# A minibinder for SpoIIID, mutation by mutation

The target is SpoIIID, a transcriptional regulator of sporulation from Clostridia.

Target sequence: MKGLPEERTIRLAQYMIEQKATVRQTAARFGISKSTVHKDITTRLQKLNTELYERVQTVLQVNKRERHIRGGRATQAKYRAEAAQRRGEK

Starting binder, 64 residues: PPPTPDEIEELADELYRLYGRAYSLAESELIDDAIEETGEYFERNDVGPREDVRVLRELVRILQ

Structure prediction before any mutation:
Amino acid sequence: MKGLPEERTIRLAQYMIEQKATVRQTAARFGISKSTVHKDITTRLQKLNTELYERVQTVLQVNKRERHIRGGRATQAKYRAEAAQRRGEK
Amino acid sequence: PPPTPDEIEELADELYRLYGRAYSLAESELIDDAIEETGEYFERNDVGPREDVRVLRELVRILQ
């Protein structure tokens, strides 16, 4: 937790802001666990740089809303298309 | 018996609502990711809308 974790935390935050990245994408890019990324950008980042912390939290909230809309709508659209196909095959 | 087209549409709309509920209950990006992984499982395994709804309802129940 000491030493280089502060430098890593800033780099994760900058990457997430630039790329609009999720925790999963960030963990994969940096070769670390999702839990480590999450801890860095919540607890550690908040103490290191409040402005970057708020920007990362904004990215996470936008990503969360987009997950719901895109993921939920994609599933909904898939099954609604299936229903339409079954009606047409009659 | 397989679901009718009307039932599939109702289940599809319920799935969208359940995803919204699950994400609203999620208090961390790690749980958001778990919800997304559940949806990826549905896509990979094509278990059908009845089973997807059953699983997602249980997830919402756990998160409450």

All structures and binding effects described here are computed, not measured.

The binder's first helix lies along the target's C-terminal helical stretch, from His68 to Arg87. A loop then leads into the second helix, whose acidic side chains pair with target Arg24, Lys34, Lys64 and Arg67. The third helix reaches target Tyr79. Each round mutates the best design so far, called the template, and is compared with it. Mutations always refer to the binder.

## 1. Ala26Lys

Ala26 sits in the loop, where its backbone hydrogen-bonds to target Lys64. With lysine here, the design is predicted to bind far worse, and no reliable complex emerges. A long, positive side chain may be unwelcome so near the target's own lysine.

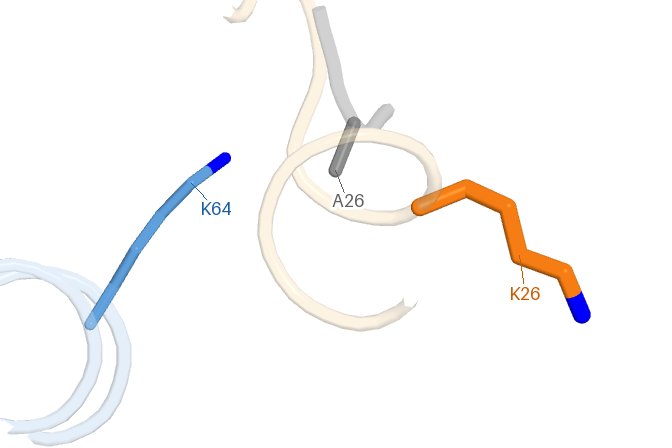
Ala26Lys laid onto the template's pose near target Lys64, with the old side chain gray, the new one orange and the target blue. Dashes in these pictures mark polar contacts in a single prediction; the text follows the consensus of the predictions, so the two can differ.

## 2. Ala12Val

In helix 1, Ala12 rests against target Gln76. The valine variant is predicted to bind far worse. It cannot be placed with confidence, so the cause is uncertain, but a branched side chain may need more room than the facing helices leave.

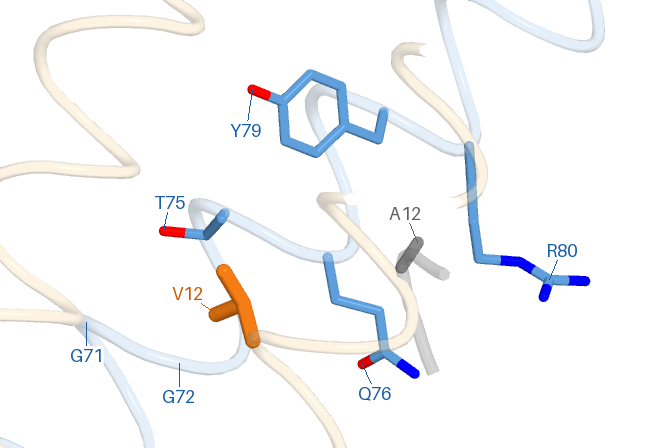
Ala12Val overlaid on the template's pose, with target residues including Thr75, Gln76 and Tyr79.

## 3. Tyr16Trp/Glu29Ser

Tyr16, in helix 1, lies against target His68, Gly72, Arg73 and Gln76. Glu29, in helix 2, touches target Val23 and Leu60, hydrogen-bonds to the Val23 backbone and forms a salt bridge with Arg67. Together the mutations give a design predicted to bind worse.

Trp16 keeps the old contacts and adds target Ile69, while Ser29 retains only Leu60. Binder Asp33 trades its salt bridges with target Arg24 and Lys34 for a hydrogen bond to the Arg24 backbone. The weakened charge network is a plausible cause, though the two mutations are not separated.

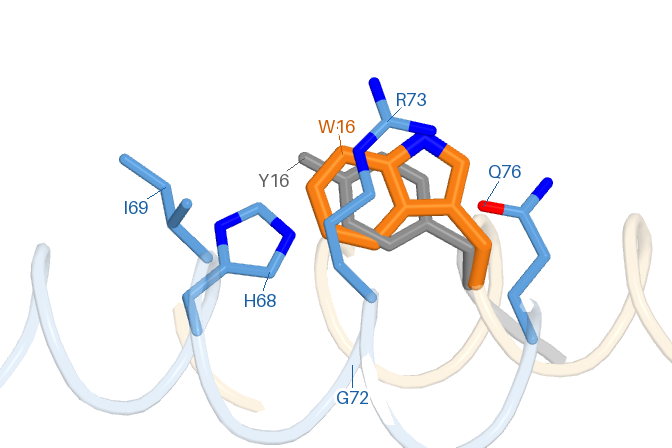
Tyr16Trp with target His68, Ile69, Gly72, Arg73 and Gln76.

## 4. Ala12Phe

Ala12, the neighbour of target Gln76, now receives an aromatic ring. Predicted binding is far worse, with no dependable arrangement of the two chains. Since valine and phenylalanine differ in shape but both exceed alanine in size, crowding is the simplest inference.

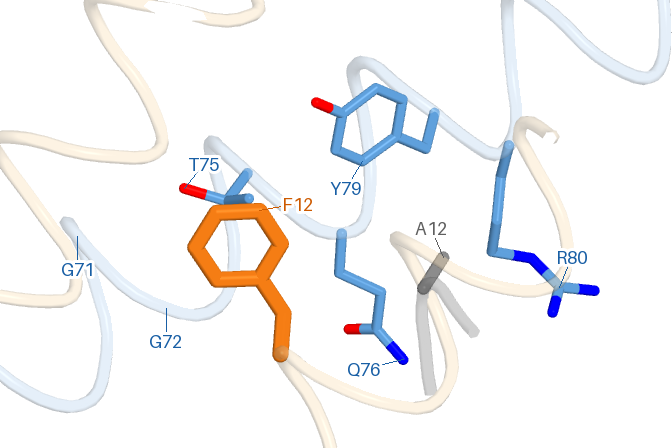
Ala12Phe superimposed on the template's pose, with target residues including Gly72, Gln76 and Tyr79.

## 5. Leu30Val

Leu30, in helix 2, nestles against target Lys34 and His38. Shortening it to valine yields a design predicted to bind far worse.

Val30 makes no lasting contact with the target. Binder Glu29 also loses its hydrogen bond to target Val23, and binder Asp33 stops packing against target Arg24. Both side chains are hydrophobic, so leucine's longer reach probably matters, and valine's poorer fit to a helix may add to the cost.

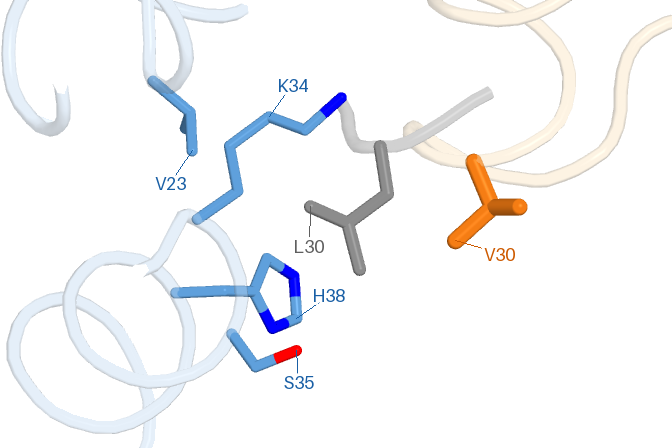
Leu30Val with target Val23, Lys34, Ser35 and His38.

## 6. Glu9Tyr/Ser28Val

Glu9, in helix 1, touches target Ala83 and forms a salt bridge with Arg87, while Ser28 in the loop just grazes target His38. This variant is predicted to bind far worse, and its position on the target is unresolved. Losing the charge pair could be responsible, as could a branched residue disturbing the loop.

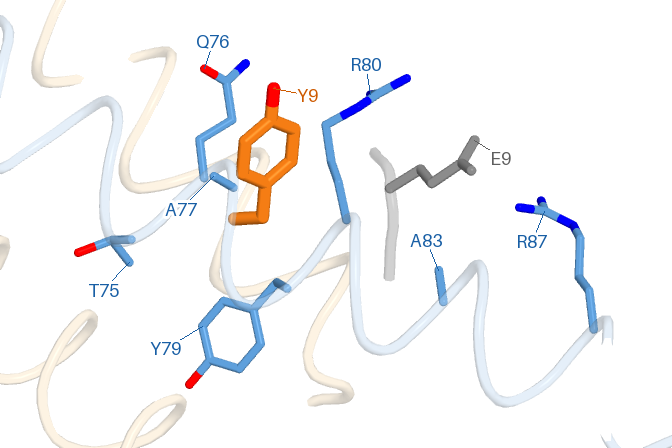
Glu9Tyr laid onto the template's pose, with target residues including Arg80, Ala83 and Arg87.

## 7. Asp52Ser

Asp52, in helix 3, both touches and hydrogen-bonds to target Tyr79. With serine, the design is predicted to bind better, and it becomes the template.

Ser52 preserves both interactions. In addition, the backbone of binder Val47 hydrogen-bonds to target Tyr79, and binder Asp32 settles against target Arg67. A tyrosine hydroxyl does not need a charged partner, and the smaller serine may let the nearby backbone approach it.

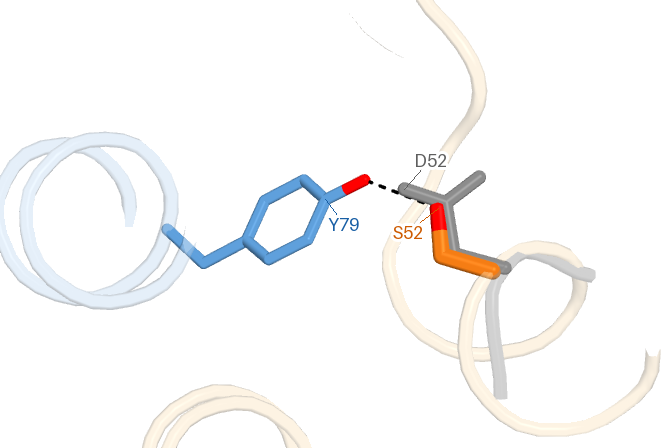
Asp52Ser beside target Tyr79.

## 8. Tyr19Gln

Tyr19, in helix 1, covers target Gly72. Glutamine leaves the design predicted to bind far worse, without a trustworthy docked structure. Glycine exposes a flat patch on a helix, which a ring may cover better than a flexible polar chain can.

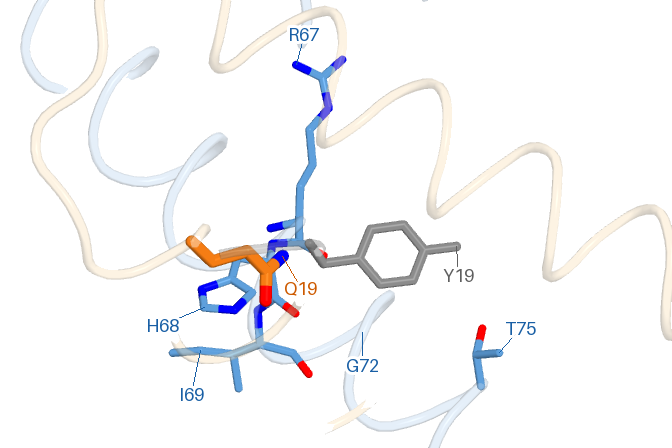
Tyr19Gln overlaid on the template's pose, with target residues including His68, Gly72 and Thr75.

## 9. Ala12Gly/Glu40Lys

Ala12 contacts target Gln76, and Glu40, in helix 2, forms a salt bridge with target Arg24. The double mutant is predicted to bind better, so both changes join Asp52Ser in the template.

Gly12 only brushes target Gln76 and Tyr79, and Lys40 has no persistent partner. Binder Glu37 takes over target Arg24, packing against it and pairing with its charge. Some contacts lapse: binder Glu9 with target Ala83, binder Tyr19 with target Gly72, and the salt bridge from binder Asp33 to target Arg67.

Relief of crowding at position 12 would agree with rounds 2 and 4. However, the rearranged salt bridges could equally explain the gain, so neither mutation earns the credit alone.

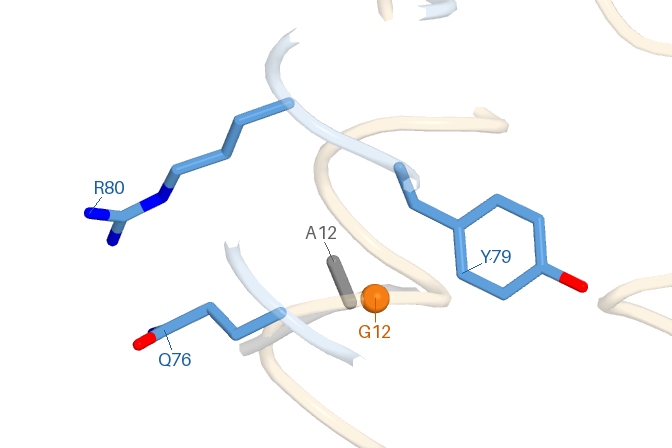
Ala12Gly with target Gln76, Tyr79 and Arg80.

## 10. Pro3His/Ile8Gly

Pro3, near the N-terminus, scarcely reaches target Arg86. Ile8, in helix 1, fits among target Tyr79, Glu82, Ala83 and Arg86. The resulting design is predicted to bind worse.

His3 meets target Arg87, but Gly8 keeps only faint contact with target Tyr79 and Arg86. Binder Pro5 loses its packing, while binder Asp6 picks up target Ala83 and Arg86. Removing isoleucine probably leaves a gap and loosens the helix, although the histidine may contribute too.

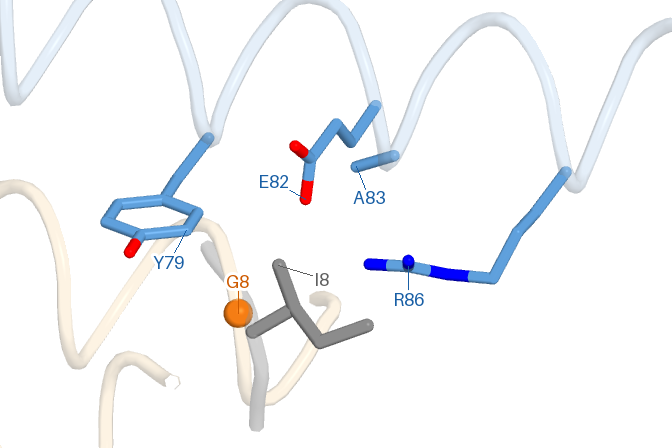
Ile8Gly with target Tyr79, Glu82, Ala83 and Arg86.

## 11. Tyr16Lys/Pro49Ile

In this template, Tyr16 spans target His68, Gly72, Arg73 and Gln76 and also hydrogen-bonds to Arg73. Pro49, in helix 3, leans on target Tyr79. Replacing both makes predicted binding far worse.

Ile49 still touches target Tyr79. Lys16 contacts only target Gly72 and Gln76, hydrogen-bonding to the latter. Binder Leu15 leaves target Tyr79, and binder Gly20 loses its backbone hydrogen bond to target His68. Exchanging a broad ring for a positive chain on this basic surface may unseat helix 1, but the isoleucine's share is unknown.

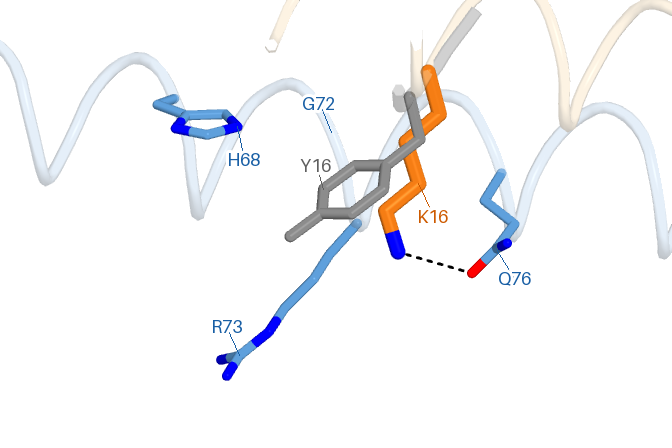
Tyr16Lys with target His68, Gly72, Arg73 and Gln76.

## 12. Leu15Val/Leu30Asn

Leu15, in helix 1, touches target Thr75 and Tyr79, while Leu30 lies against target Lys34 and His38. The variant is predicted to bind far worse.

Val15 reaches only target Thr75, and Asn30 replaces leucine's packing with a hydrogen bond to target Lys34. The binder shifts: its Gly20 loses the bond to target His68, and its Glu29 loses both the bond to target Val23 and the contact with Leu60. As in round 5, shorter side chains seem unable to hold the helices in place.

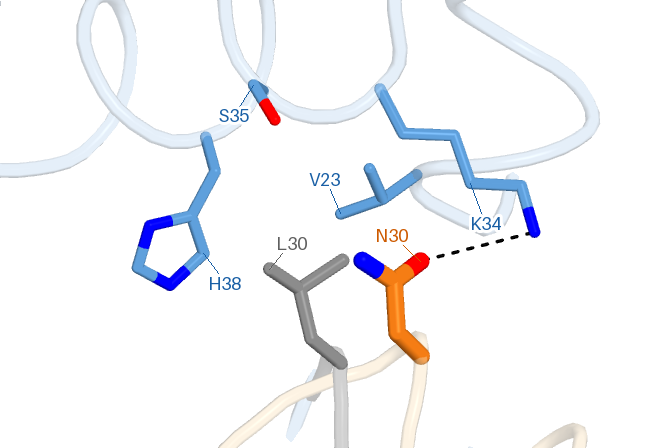
Leu30Asn with target Val23, Lys34, Ser35 and His38.

## 13. Tyr16Asn/Tyr19Met

Tyr16 covers its patch around target Gly72 and Arg73, whereas Tyr19 now only skims target His68, Gly72 and Thr75. Without the two rings, the design is predicted to bind worse.

Asn16 keeps just target Gly72 and Gln76, and Met19 lies over target Gly71 and Gly72. Binder Asp46 gains a salt bridge to target Lys78. At target Tyr79, binder Ser52 recovers a hydrogen bond that had lapsed in the template, while binder Leu15 loses contact. The gains may be too small to offset reduced coverage at position 16.

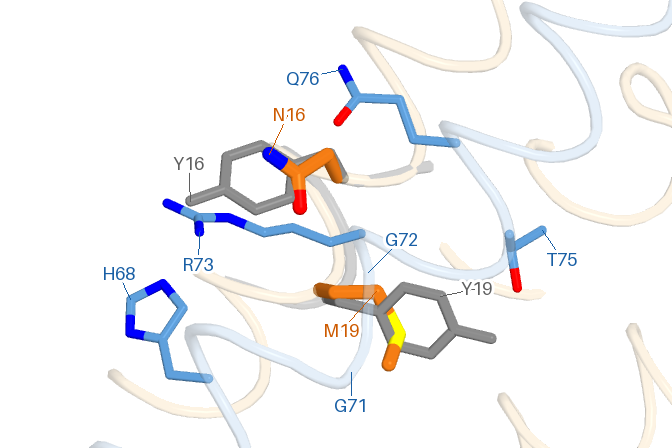
Tyr16Asn/Tyr19Met with target residues including His68, Gly71, Gly72 and Gln76.

## 14. Asp6Ser

Asp6, early in helix 1, forms a salt bridge with target Arg87. Predicted binding is about the same with serine, and the template stays as it is. Ser6 hydrogen-bonds to the same arginine. A neutral partner may suffice because binder Glu9 also pairs with that charge.

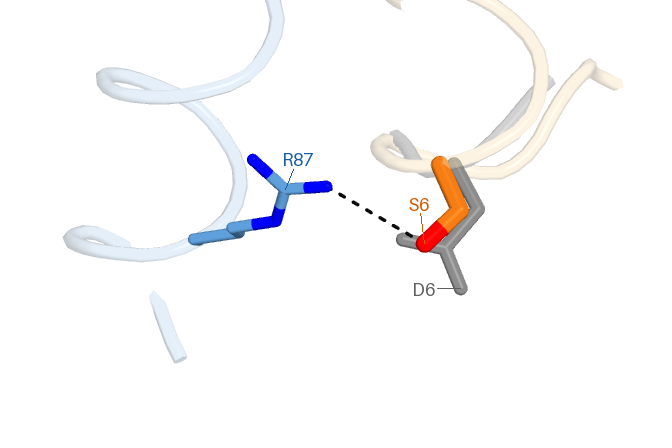
Asp6Ser beside target Arg87.

## 15. Ser28Asp

The loop residue Ser28 now rests against target His38. The aspartate variant is predicted to bind about as well as the template and is not carried forward. Asp28 keeps that contact and adds no salt bridge, which may be why the extra charge makes little difference.

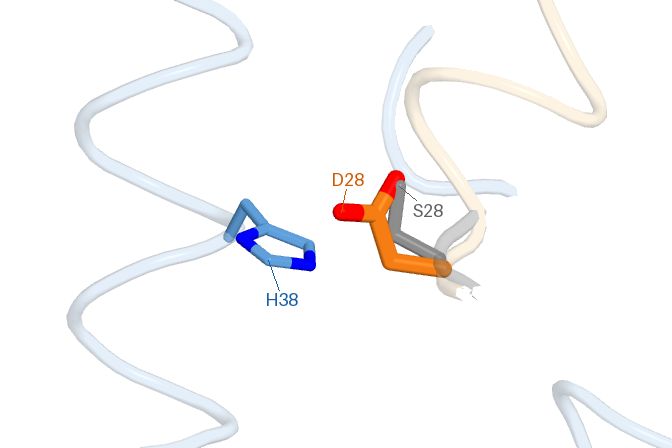
Ser28Asp beside target His38.

## 16. Pro5Arg/Glu36Gly

Pro5, at the start of helix 1, touches target Ala83, Arg86 and Arg87. Glu36, in helix 2, lies along target Arg67 and pairs with its charge. This combination is predicted to bind far worse, and no convincing complex is found. Arginine may be repelled by the target's arginines, while glycine removes a salt bridge and may weaken the helix.

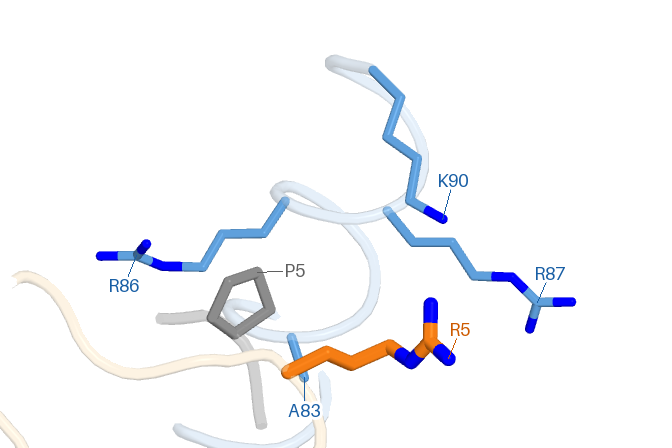
Pro5Arg superimposed on the template's pose, with target Ala83, Arg86, Arg87 and Lys90.

## 17. Tyr16Phe/Glu37Tyr

Tyr16 adds a hydrogen bond with target Arg73 to its ring contacts, and Glu37 holds target Arg24 through packing and a salt bridge. With both mutated, the design is predicted to bind far worse.

Phe16 retains the ring contacts and gains a backbone hydrogen bond to target His68, but loses the bond to Arg73. Tyr37 finds no stable partner. At target Arg67, binder Asp33 regains a salt bridge while binder Glu36 loses its packing. Removing the acid beside target Arg24 is a likely cost, though the missing hydroxyl at position 16 could also matter.

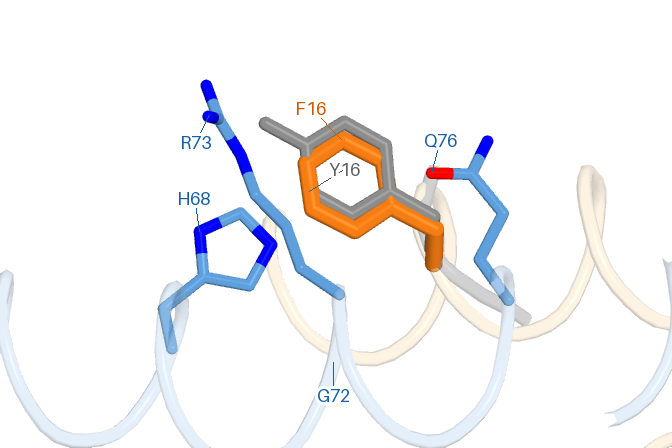
Tyr16Phe with target His68, Gly72, Arg73 and Gln76.

## The final design

The best design is the template from round 9, carrying Ala12Gly/Glu40Lys/Asp52Ser. It is predicted to bind far better than the start, and its interface is modelled with confidence.

Final sequence: PPPTPDEIEELGDELYRLYGRAYSLAESELIDDAIEETGKYFERNDVGPRESVRVLRELVRILQ

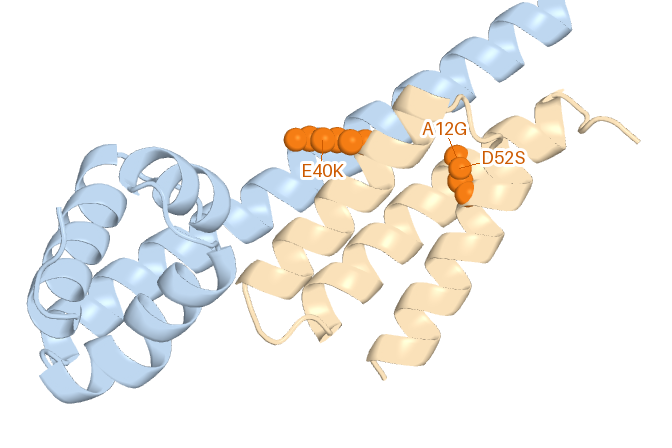
The final complex, with the target pale blue, the binder pale orange and the side chains that differ from the start as orange spheres.

## What this target wants from a binder

The predictions favor acids facing the target's basic residues. Binder Glu29, Asp32, Asp33, Glu36 and Glu37 engage target Arg24, Lys34, Lys64 and Arg67, while binder Glu9 and Asp13 pair with target Arg87 and Arg80. Charge is not needed everywhere: binder positions 6 and 28 accept serine or aspartate, and position 52 does better with serine.

They also favor hydrophobic and aromatic side chains that reach the target surface. Single mutations support binder Leu30 and, in an earlier template, Tyr19. Binder Ile8, Leu15 and Tyr16 appear important too, although that evidence comes from paired mutations. Binder Gly20, Tyr23 and Ala26 supply backbone hydrogen bonds to target His68 and Lys64.

On the binder, the predictions argue against bulk at position 12, where alanine or glycine fits, against lysine at position 26, and against shortening Leu30. Removing the acids at positions 29, 36 or 37 also looks risky, with the caution that each was changed alongside another residue.